Student: What surface of the target does this minibinder cover?

Tutor: It covers a patch of a glutaredoxin-like domain (DUF836) where helical residues, a strand and the adjoining loop present aromatic rings among charged side chains. All the structures and binding effects we discuss are computed predictions, not measurements.

Student: Here is the target: MGGMTPLPRMSRKAQAPGRRRPPEERLVTLIGKPGCHLCDDARRIVADVCGRTGAAWEEKDITRDAELHRRYWEQIPVVLVDGEQHDFWRVDAERLRRALGA

And here is the starting binder, 83 residues long: GKLKILVKIIKKDVKRLYKKYGKKDKNKFKKELFFDLKEIKEVLKEEKPEKLEDARHVIMEIREAKSSEEALKLMNKFLKELQ

Structure prediction before any mutation:
Amino acid sequence: MGGMTPLPRMSRKAQAPGRRRPPEERLVTLIGKPGCHLCDDARRIVADVCGRTGAAWEEKDITRDAELHRRYWEQIPVVLVDGEQHDFWRVDAERLRRALGA
Amino acid sequence: GKLKILVKIIKKDVKRLYKKYGKKDKNKFKKELFFDLKEIKEVLKEEKPEKLEDARHVIMEIREAKSSEEALKLMNKFLKELQ
């Protein structure tokens, strides 16, 4: 379950409200850069929550993608859940767990 | 213009946010300030684009702020400079 999807931001029109999809069907994306202490902290939280819940996760580096840099550089680290922004700067583990349906 | 009206609205919002989150959840307070700053930036693009760099700098300072009090001081200083 690699988590490198080309379109993580796709929305589903017919999805149920709230947190009905199980965590193992979800994708968490951490957007950050090297040398960023807040990004390191966020990575530890994301890895732990995803490891405990079974959700897949991936990391993207704004220094390697000009569009990501333009869009997120003020806000990194950013956490997306299924392509939608969930949290940024300091990531709350419990809030992420709840967003994943755990 | 729109900037003067928005600054007055945001000053009130900042006071409300500080009362609600300042001592209880500094990170929530800082995140709410970020969203207020995004609204200001949209108006600055139209009315005072020369202030956009200042807005970007205060966002970065608030991100690194170690307390709600430090973030509040940074935000209030910026809002005063927009008046």
């Amino acid at each position: 379950m690699g988590g490198m999807t080309p379109l993580p931001r796709m929305s589903r029109k017919a999805q149920a409200p709230g947190r009905r999809r199980p965590p193992e069907e979800r994708l968490v994306t951490l957007i950050g850069k090297p040398g960023c202490h807040l990004c390191d902290d966020a990575r530890r939280i994301v890895a732990d929550v995803c490891g405990r819940t079974g959700a897949a996760w991936e990391e993207k580096d704004i220094t390697r993608d000009a569009e990501l840099h333009r869009r997120y550089w003020e806000q990194i680290p950013v956490v997306l859940v299924d392509g939608e922004q969930h949290d940024f700067w300091r990531v709350d583990a419990e809030r992420l767990r709840r967003a994943l349906g755990a | 213009g729109k900037l003067k009206i928005l600054v007055k609205i945001i000053k009130k919002d900042v006071k409300r946010l500080y009362k609600k989150y300042g001592k209880k959840d500094k990170n929530k307070f800082k995140k709410e300030l970020f969203f207020d700053l995004k609204e200001i930036k949209e108006v600055l693009k139209e009315e005072k684009p020369e202030k956009l760099e200042d807005a970007r700098h205060v966002i970065m300072e608030i991100r690194e702020a170690k307390s709600s009090e430090e973030a509040l001081k940074l935000m209030n200083k910026f809002l005063k400079e927009l008046q």

How do they meet?

Tutor: On binder helix 2, F34 lies against target Q75, F88 and W89, while K31 and K41 form salt bridges with target D87 and E74, respectively. Helix 3 adds contacts with target L38, W73, E74 and W89. This design is the current lead until a variant beats it.

Student: Is the K41A, E64A variant an improvement for binding the target?

Tutor: No, it's a large predicted step backward. Alanine at binder position 41 gives up the salt bridge with target E74, and at 64 it loses a glancing contact with target L38. The missing charge pair is the likelier cause, though the edits come together.

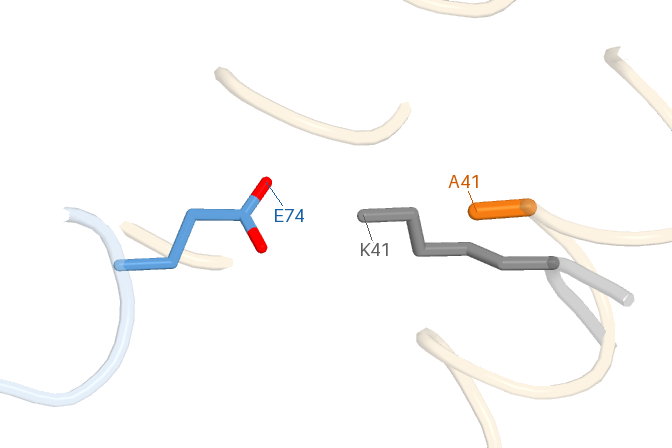
Binder edit K41A near target E74, with the old side chain gray, the new one orange and the target residue blue. These views use one predicted model apiece and draw its polar contacts as dashes; the text follows the consensus of the predictions, so the two can differ.

Student: Does binding rise after F34W and K48A?

Tutor: No, predicted binding stays about flat. Tryptophan meets target Q75, F88 and W89 as phenylalanine does, suggesting room for a larger ring but little reward. Binder position 48, in a loop, has no lasting target contact either way.

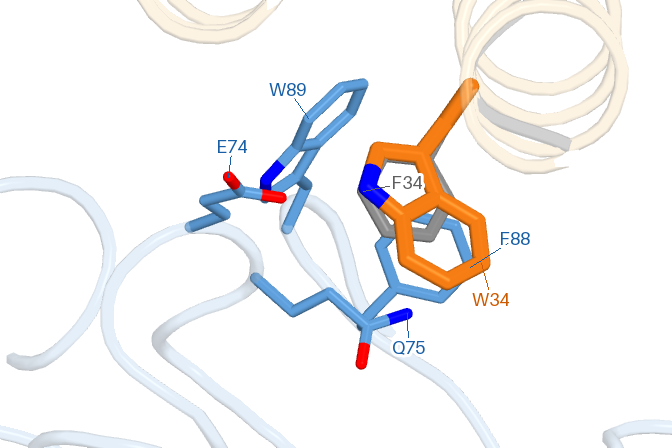
Binder edit F34W among target E74, Q75, F88 and W89, with the old binder laid onto the new pose.

Student: How do N27G and F34L change affinity?

Tutor: They're predicted to lower it sharply. In the current lead, N27 touches target R90 and F34 meets the target's rings, but the variant cannot be placed reliably. Leucine may fit those rings poorly, and glycine may loosen helix 2.

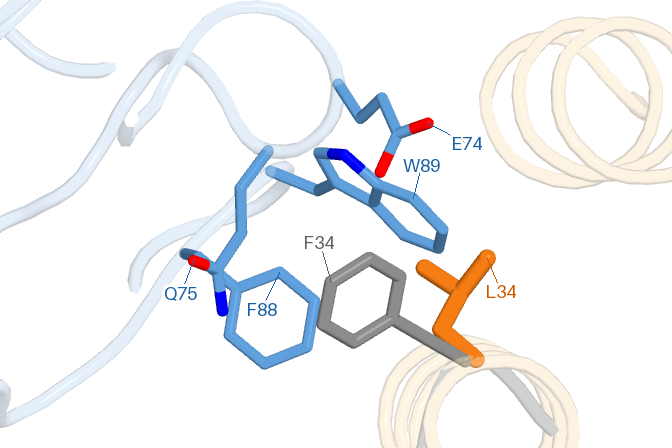
Binder edit F34L near target E74, Q75, F88 and W89, with the variant laid onto the earlier pose.

Student: Does K31Q with F35M improve on the current lead?

Tutor: No, it's a step backward in the predictions. Binder Q31 still touches target F88 and bonds to its backbone, but the salt bridge with target D87 becomes a hydrogen bond, and the bond to the target R90 backbone disappears. Binder M35 also loses the phenylalanine's contact with target F88. Either edit could be costly.

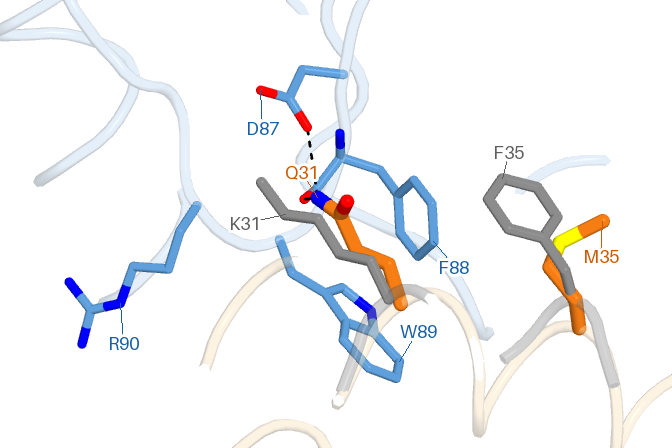
Binder edits K31Q and F35M beside target D87, F88, W89 and R90.

Student: Tell me whether binding rises after N27D and M60F.

Tutor: No, it's expected to stay roughly level. Binder D27 keeps the contact with target R90. On helix 3, F60 reaches target E74 as well as the W73 that methionine touches, yet the pair brings no clear gain.

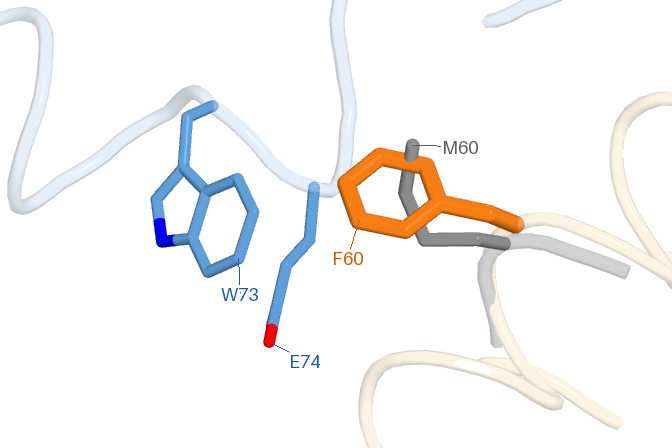
Binder edit M60F beside target W73 and E74.

Student: What do K12A and K38Q do to affinity?

Tutor: They probably raise it, by the predictions. On helix 2, binder K38 has no stable partner, whereas Q38 donates a hydrogen bond to target E74. Binder R56 gains a salt bridge with that glutamate too. This network plausibly helps, though K12A, making no steady target contact from helix 1, could act indirectly. Both edits enter the current lead.

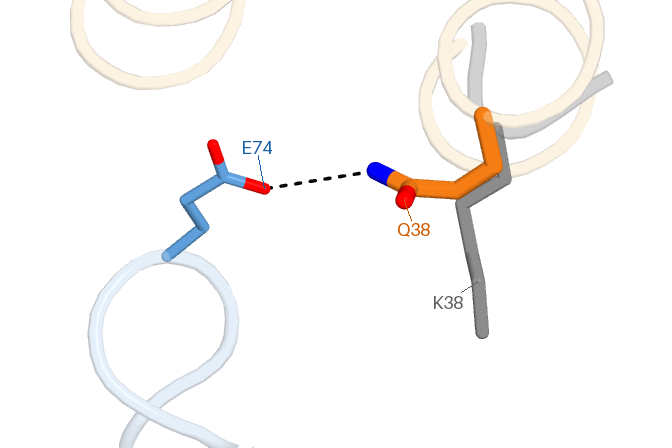
Binder edit K38Q beside target E74.

Student: Is the F34T, R63V variant an improvement?

Tutor: No, it's a major predicted setback, with no dependable binding arrangement. It removes the F34 ring and binder R63, which lies against target L38 and W89 and bonds to the backbone of target I76. Short, branched threonine and valine may lack the reach, and both tend to suit helices poorly.

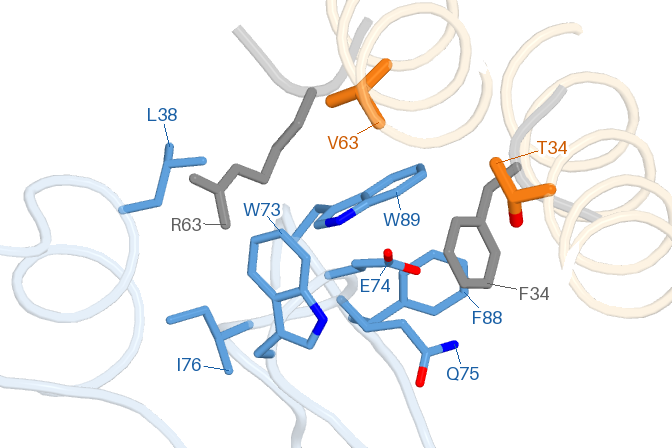
Binder edits R63V and F34T with target L38, W73, E74, Q75, I76, F88 and W89.

Student: Does binding go up with K30M and I62K?

Tutor: No, computed binding falls steeply, and the binder's placement becomes uncertain. In the current lead, K30 on helix 2 and I62 on helix 3 both touch target W89. Changing them may disturb that ring's surroundings, or the new lysine may upset packing between the helices.

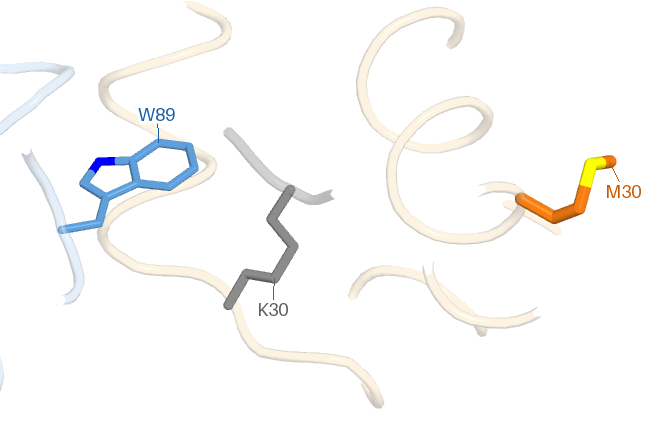
Binder edit K30M near target W89, with the variant laid onto the earlier pose.

Student: How do F34H and K66N affect affinity?

Tutor: They're expected to lower it greatly. Binder H34 keeps contact with target Q75, F88 and W89 and adds a hydrogen bond to Q75, though it no longer touches E74. Binder loop position 66 has no lasting contact before or after. The contacts hardly explain so large a drop; perhaps histidine is too polar for this aromatic patch.

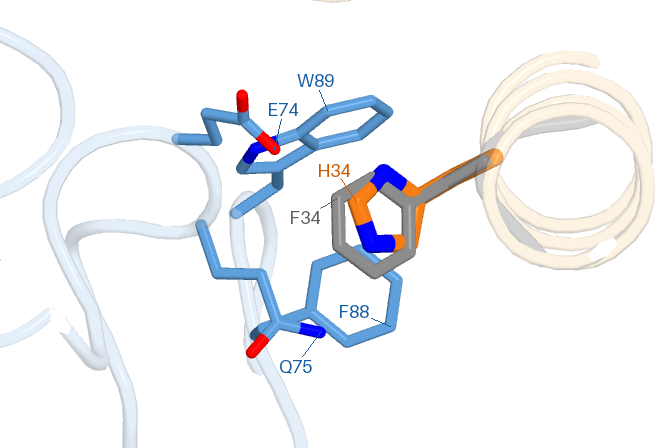
Binder edit F34H among target E74, Q75, F88 and W89.

Student: Is K11R with F35Y better than the current lead?

Tutor: No, it's predicted to be on par. Binder Y35 preserves the ring contact with target F88 and also reaches target R9, without evident benefit. Neither residue at binder position 11 engages the target.

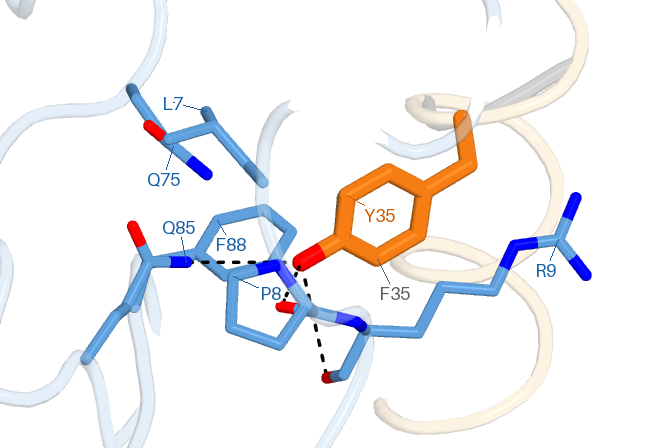
Binder edit F35Y with target residues including R9 and F88, the old binder laid onto the new pose.

Student: Does binding rise after K30Y and I59H?

Tutor: No, modelled binding falls a long way. Binder Y30 adds target R90 to the existing W89 contact. Where I59 on helix 3 simply touches target E74, H59 also bonds to its backbone and meets target W89. But the binder shifts, and while its R63 gains a backbone hydrogen bond with target R90, its Q38 loses the bond to target E74. The new rings may force a poorer overall fit.

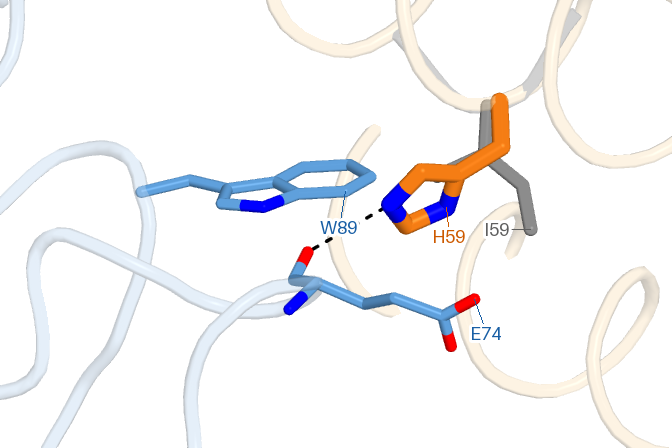
Binder edit I59H near target E74 and W89, with the old binder laid onto the new pose.

Student: How do M60F and E64D change affinity?

Tutor: They're predicted to raise it, and both join the current lead. Binder M60 only grazes target W73 and E74, whereas the broad F60 ring rests against both. Binder D64 drops a faint contact with target L38. Elsewhere, binder I59 replaces I62 against target W89, and binder R63 loses its bond to the target I76 backbone. Fuller packing may help, but M60F gives no gain alongside N27D, so its partner edit or the background seems to matter.

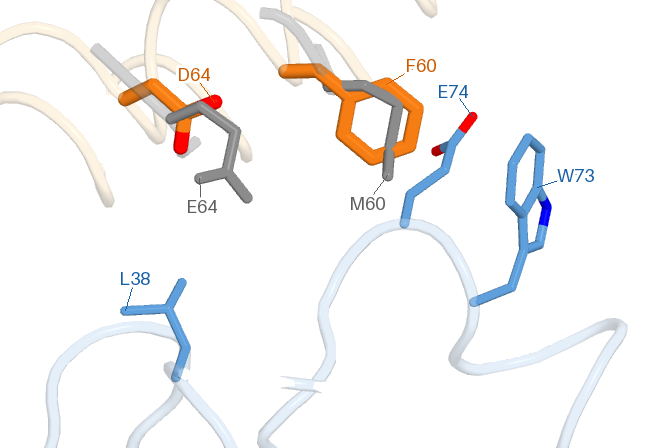
Binder edits M60F and E64D beside target L38, W73 and E74.

Student: Is the F34I, R63L variant an improvement?

Tutor: No, it's a large step backward in predicted binding, with no trustworthy pose. Both replacements are hydrophobic, but that apparently cannot stand in for binder F34 against target Q75, F88 and W89 together with binder R63 along target L38 and W89.

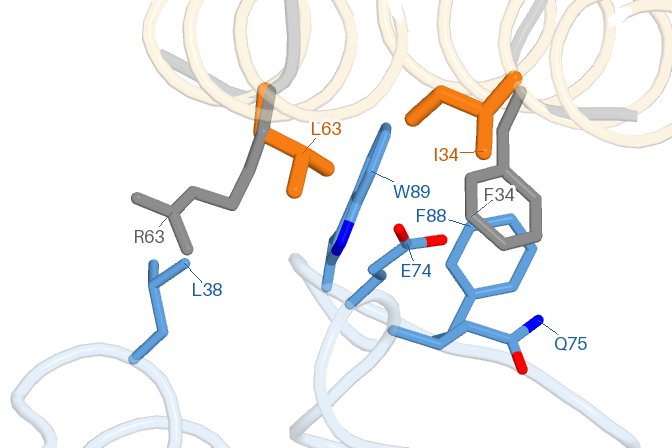
Binder edits F34I and R63L near target L38, E74, Q75, F88 and W89, with the variant laid onto the earlier pose.

Student: Tell me whether binding rises with R56N and R63M.

Tutor: No, it's computed to fall sharply, and the new contacts are uncertain. Binder R56 lies against target W73 and pairs with target E74, a salt bridge asparagine cannot make. Methionine at binder position 63 keeps a flexible chain but removes another positive charge. Either loss could matter.

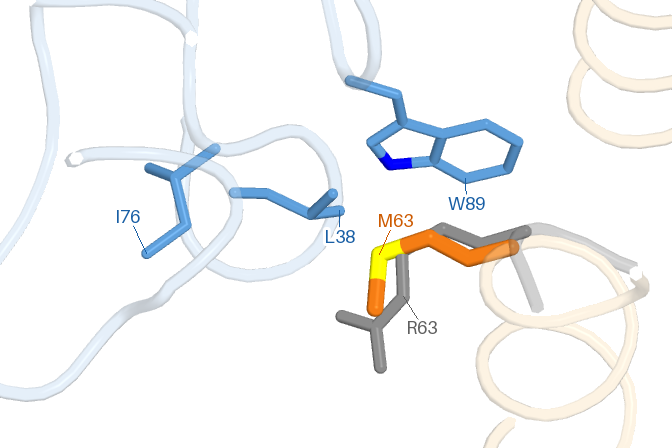
Binder edit R63M near target L38, I76 and W89.

Student: What happens to affinity with F34I and R56Q?

Tutor: It's predicted to drop heavily, leaving no convincing placement. The binder gives up both its ring against target F88 and W89 and the arginine paired with target E74. Since binder R63 is intact here, suspicion of F34I grows, though that edit is still not isolated.

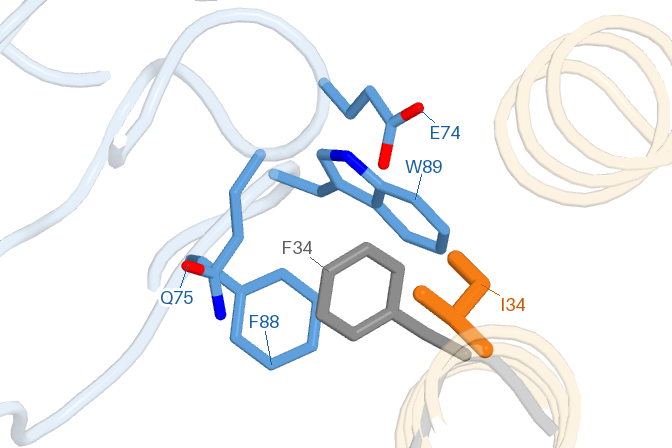
Binder edit F34I near target E74, Q75, F88 and W89, with the variant laid onto the earlier pose.

Student: Does K26P with R56E improve on the current lead?

Tutor: Yes, it's a predicted improvement, and both edits are kept. Binder E56 still touches target W73, but the salt bridge with target E74 gives way to two neighboring negative charges. Binder position 26 has no steady target contact either way, so the contacts don't explain the gain. Proline might favor the local backbone shape of helix 2, but that is conjecture.

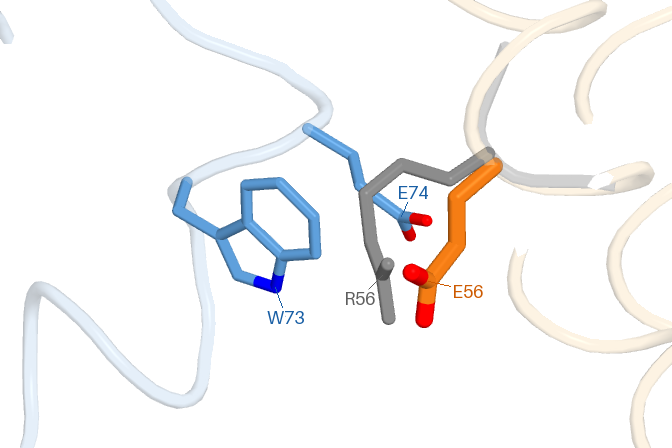
Binder edit R56E beside target W73 and E74.

Student: Does binding rise after I10V and K28R?

Tutor: No, predicted binding is about unchanged. These are conservative swaps on binder helices 1 and 2, and neither position holds a lasting target contact before or after.

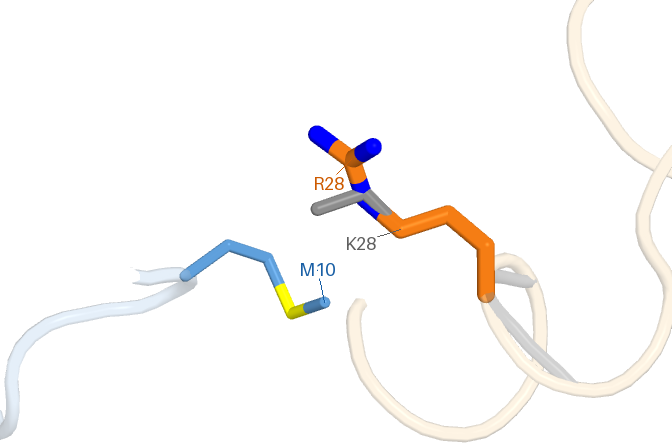
Binder edit K28R with target M10, the old binder laid onto the new pose.

Student: How do K31M and F60Y change affinity?

Tutor: They're expected to lower it severely, and the variant has no reliable pose. Methionine lacks the charged amino group that ties binder K31 to target D87 and the backbone of target F88 and R90. That seems the likelier cause, although tyrosine's added hydroxyl might also sit badly near target W73 and E74.

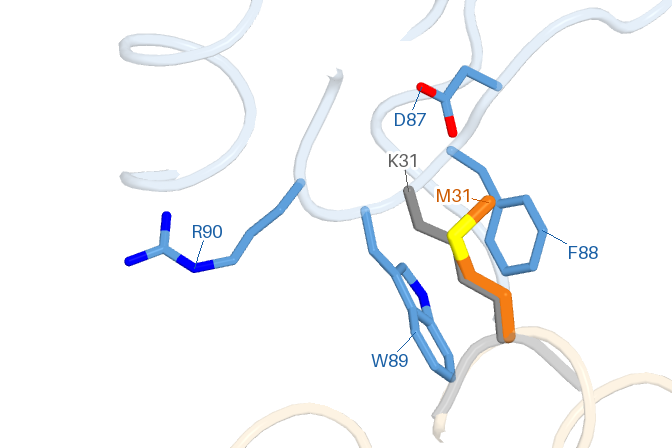
Binder edit K31M near target D87, F88, W89 and R90, with the variant laid onto the earlier pose.

Student: Which design comes out best overall?

Tutor: The one carrying K12A, K26P, K38Q, R56E, M60F and E64D. It's predicted to bind far better than the start, with a confidently modelled interface. Its sequence is: GKLKILVKIIKADVKRLYKKYGKKDPNKFKKELFFDLQEIKEVLKEEKPEKLEDAEHVIFEIRDAKSSEEALKLMNKFLKELQ

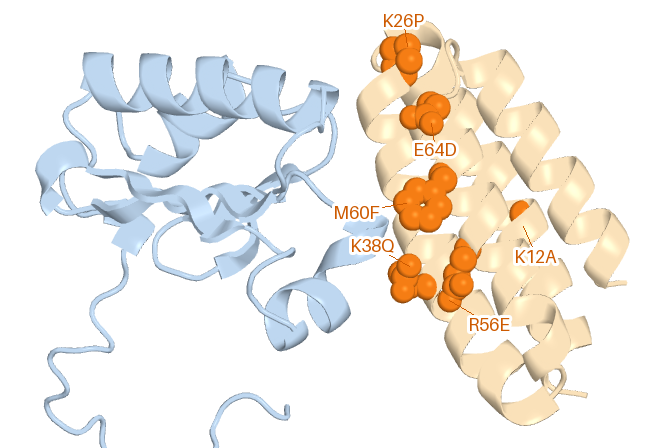
The final complex, with the target pale blue, the binder pale orange and side chains that differ from the start as orange spheres.

Student: So what does this target want from a binder?

Tutor: On helix 2, the predictions favor a large hydrophobic ring at 34, phenylalanine or tryptophan, against target Q75, F88 and W89, and phenylalanine or tyrosine at 35 beside target F88. Around those rings they favor polar anchors: binder K31 for target D87 and the nearby backbone, and binder Q38 and K41 for target E74.

On helix 3, they favor binder I59 against target E74 and W89, binder F60 against target W73 and E74, and the long binder R63 along target L38 and W89. Position 56 touches target W73 as either arginine or glutamate, so its salt bridge appears dispensable.

Because the edits come in pairs, these preferences are inferences. Still, the predictions argue against aliphatic or small polar residues at 34, against removing the positive side chains at 31, 41 or 63, and against remodelling 30 together with 59 or 62 around target W89, even when that adds contacts.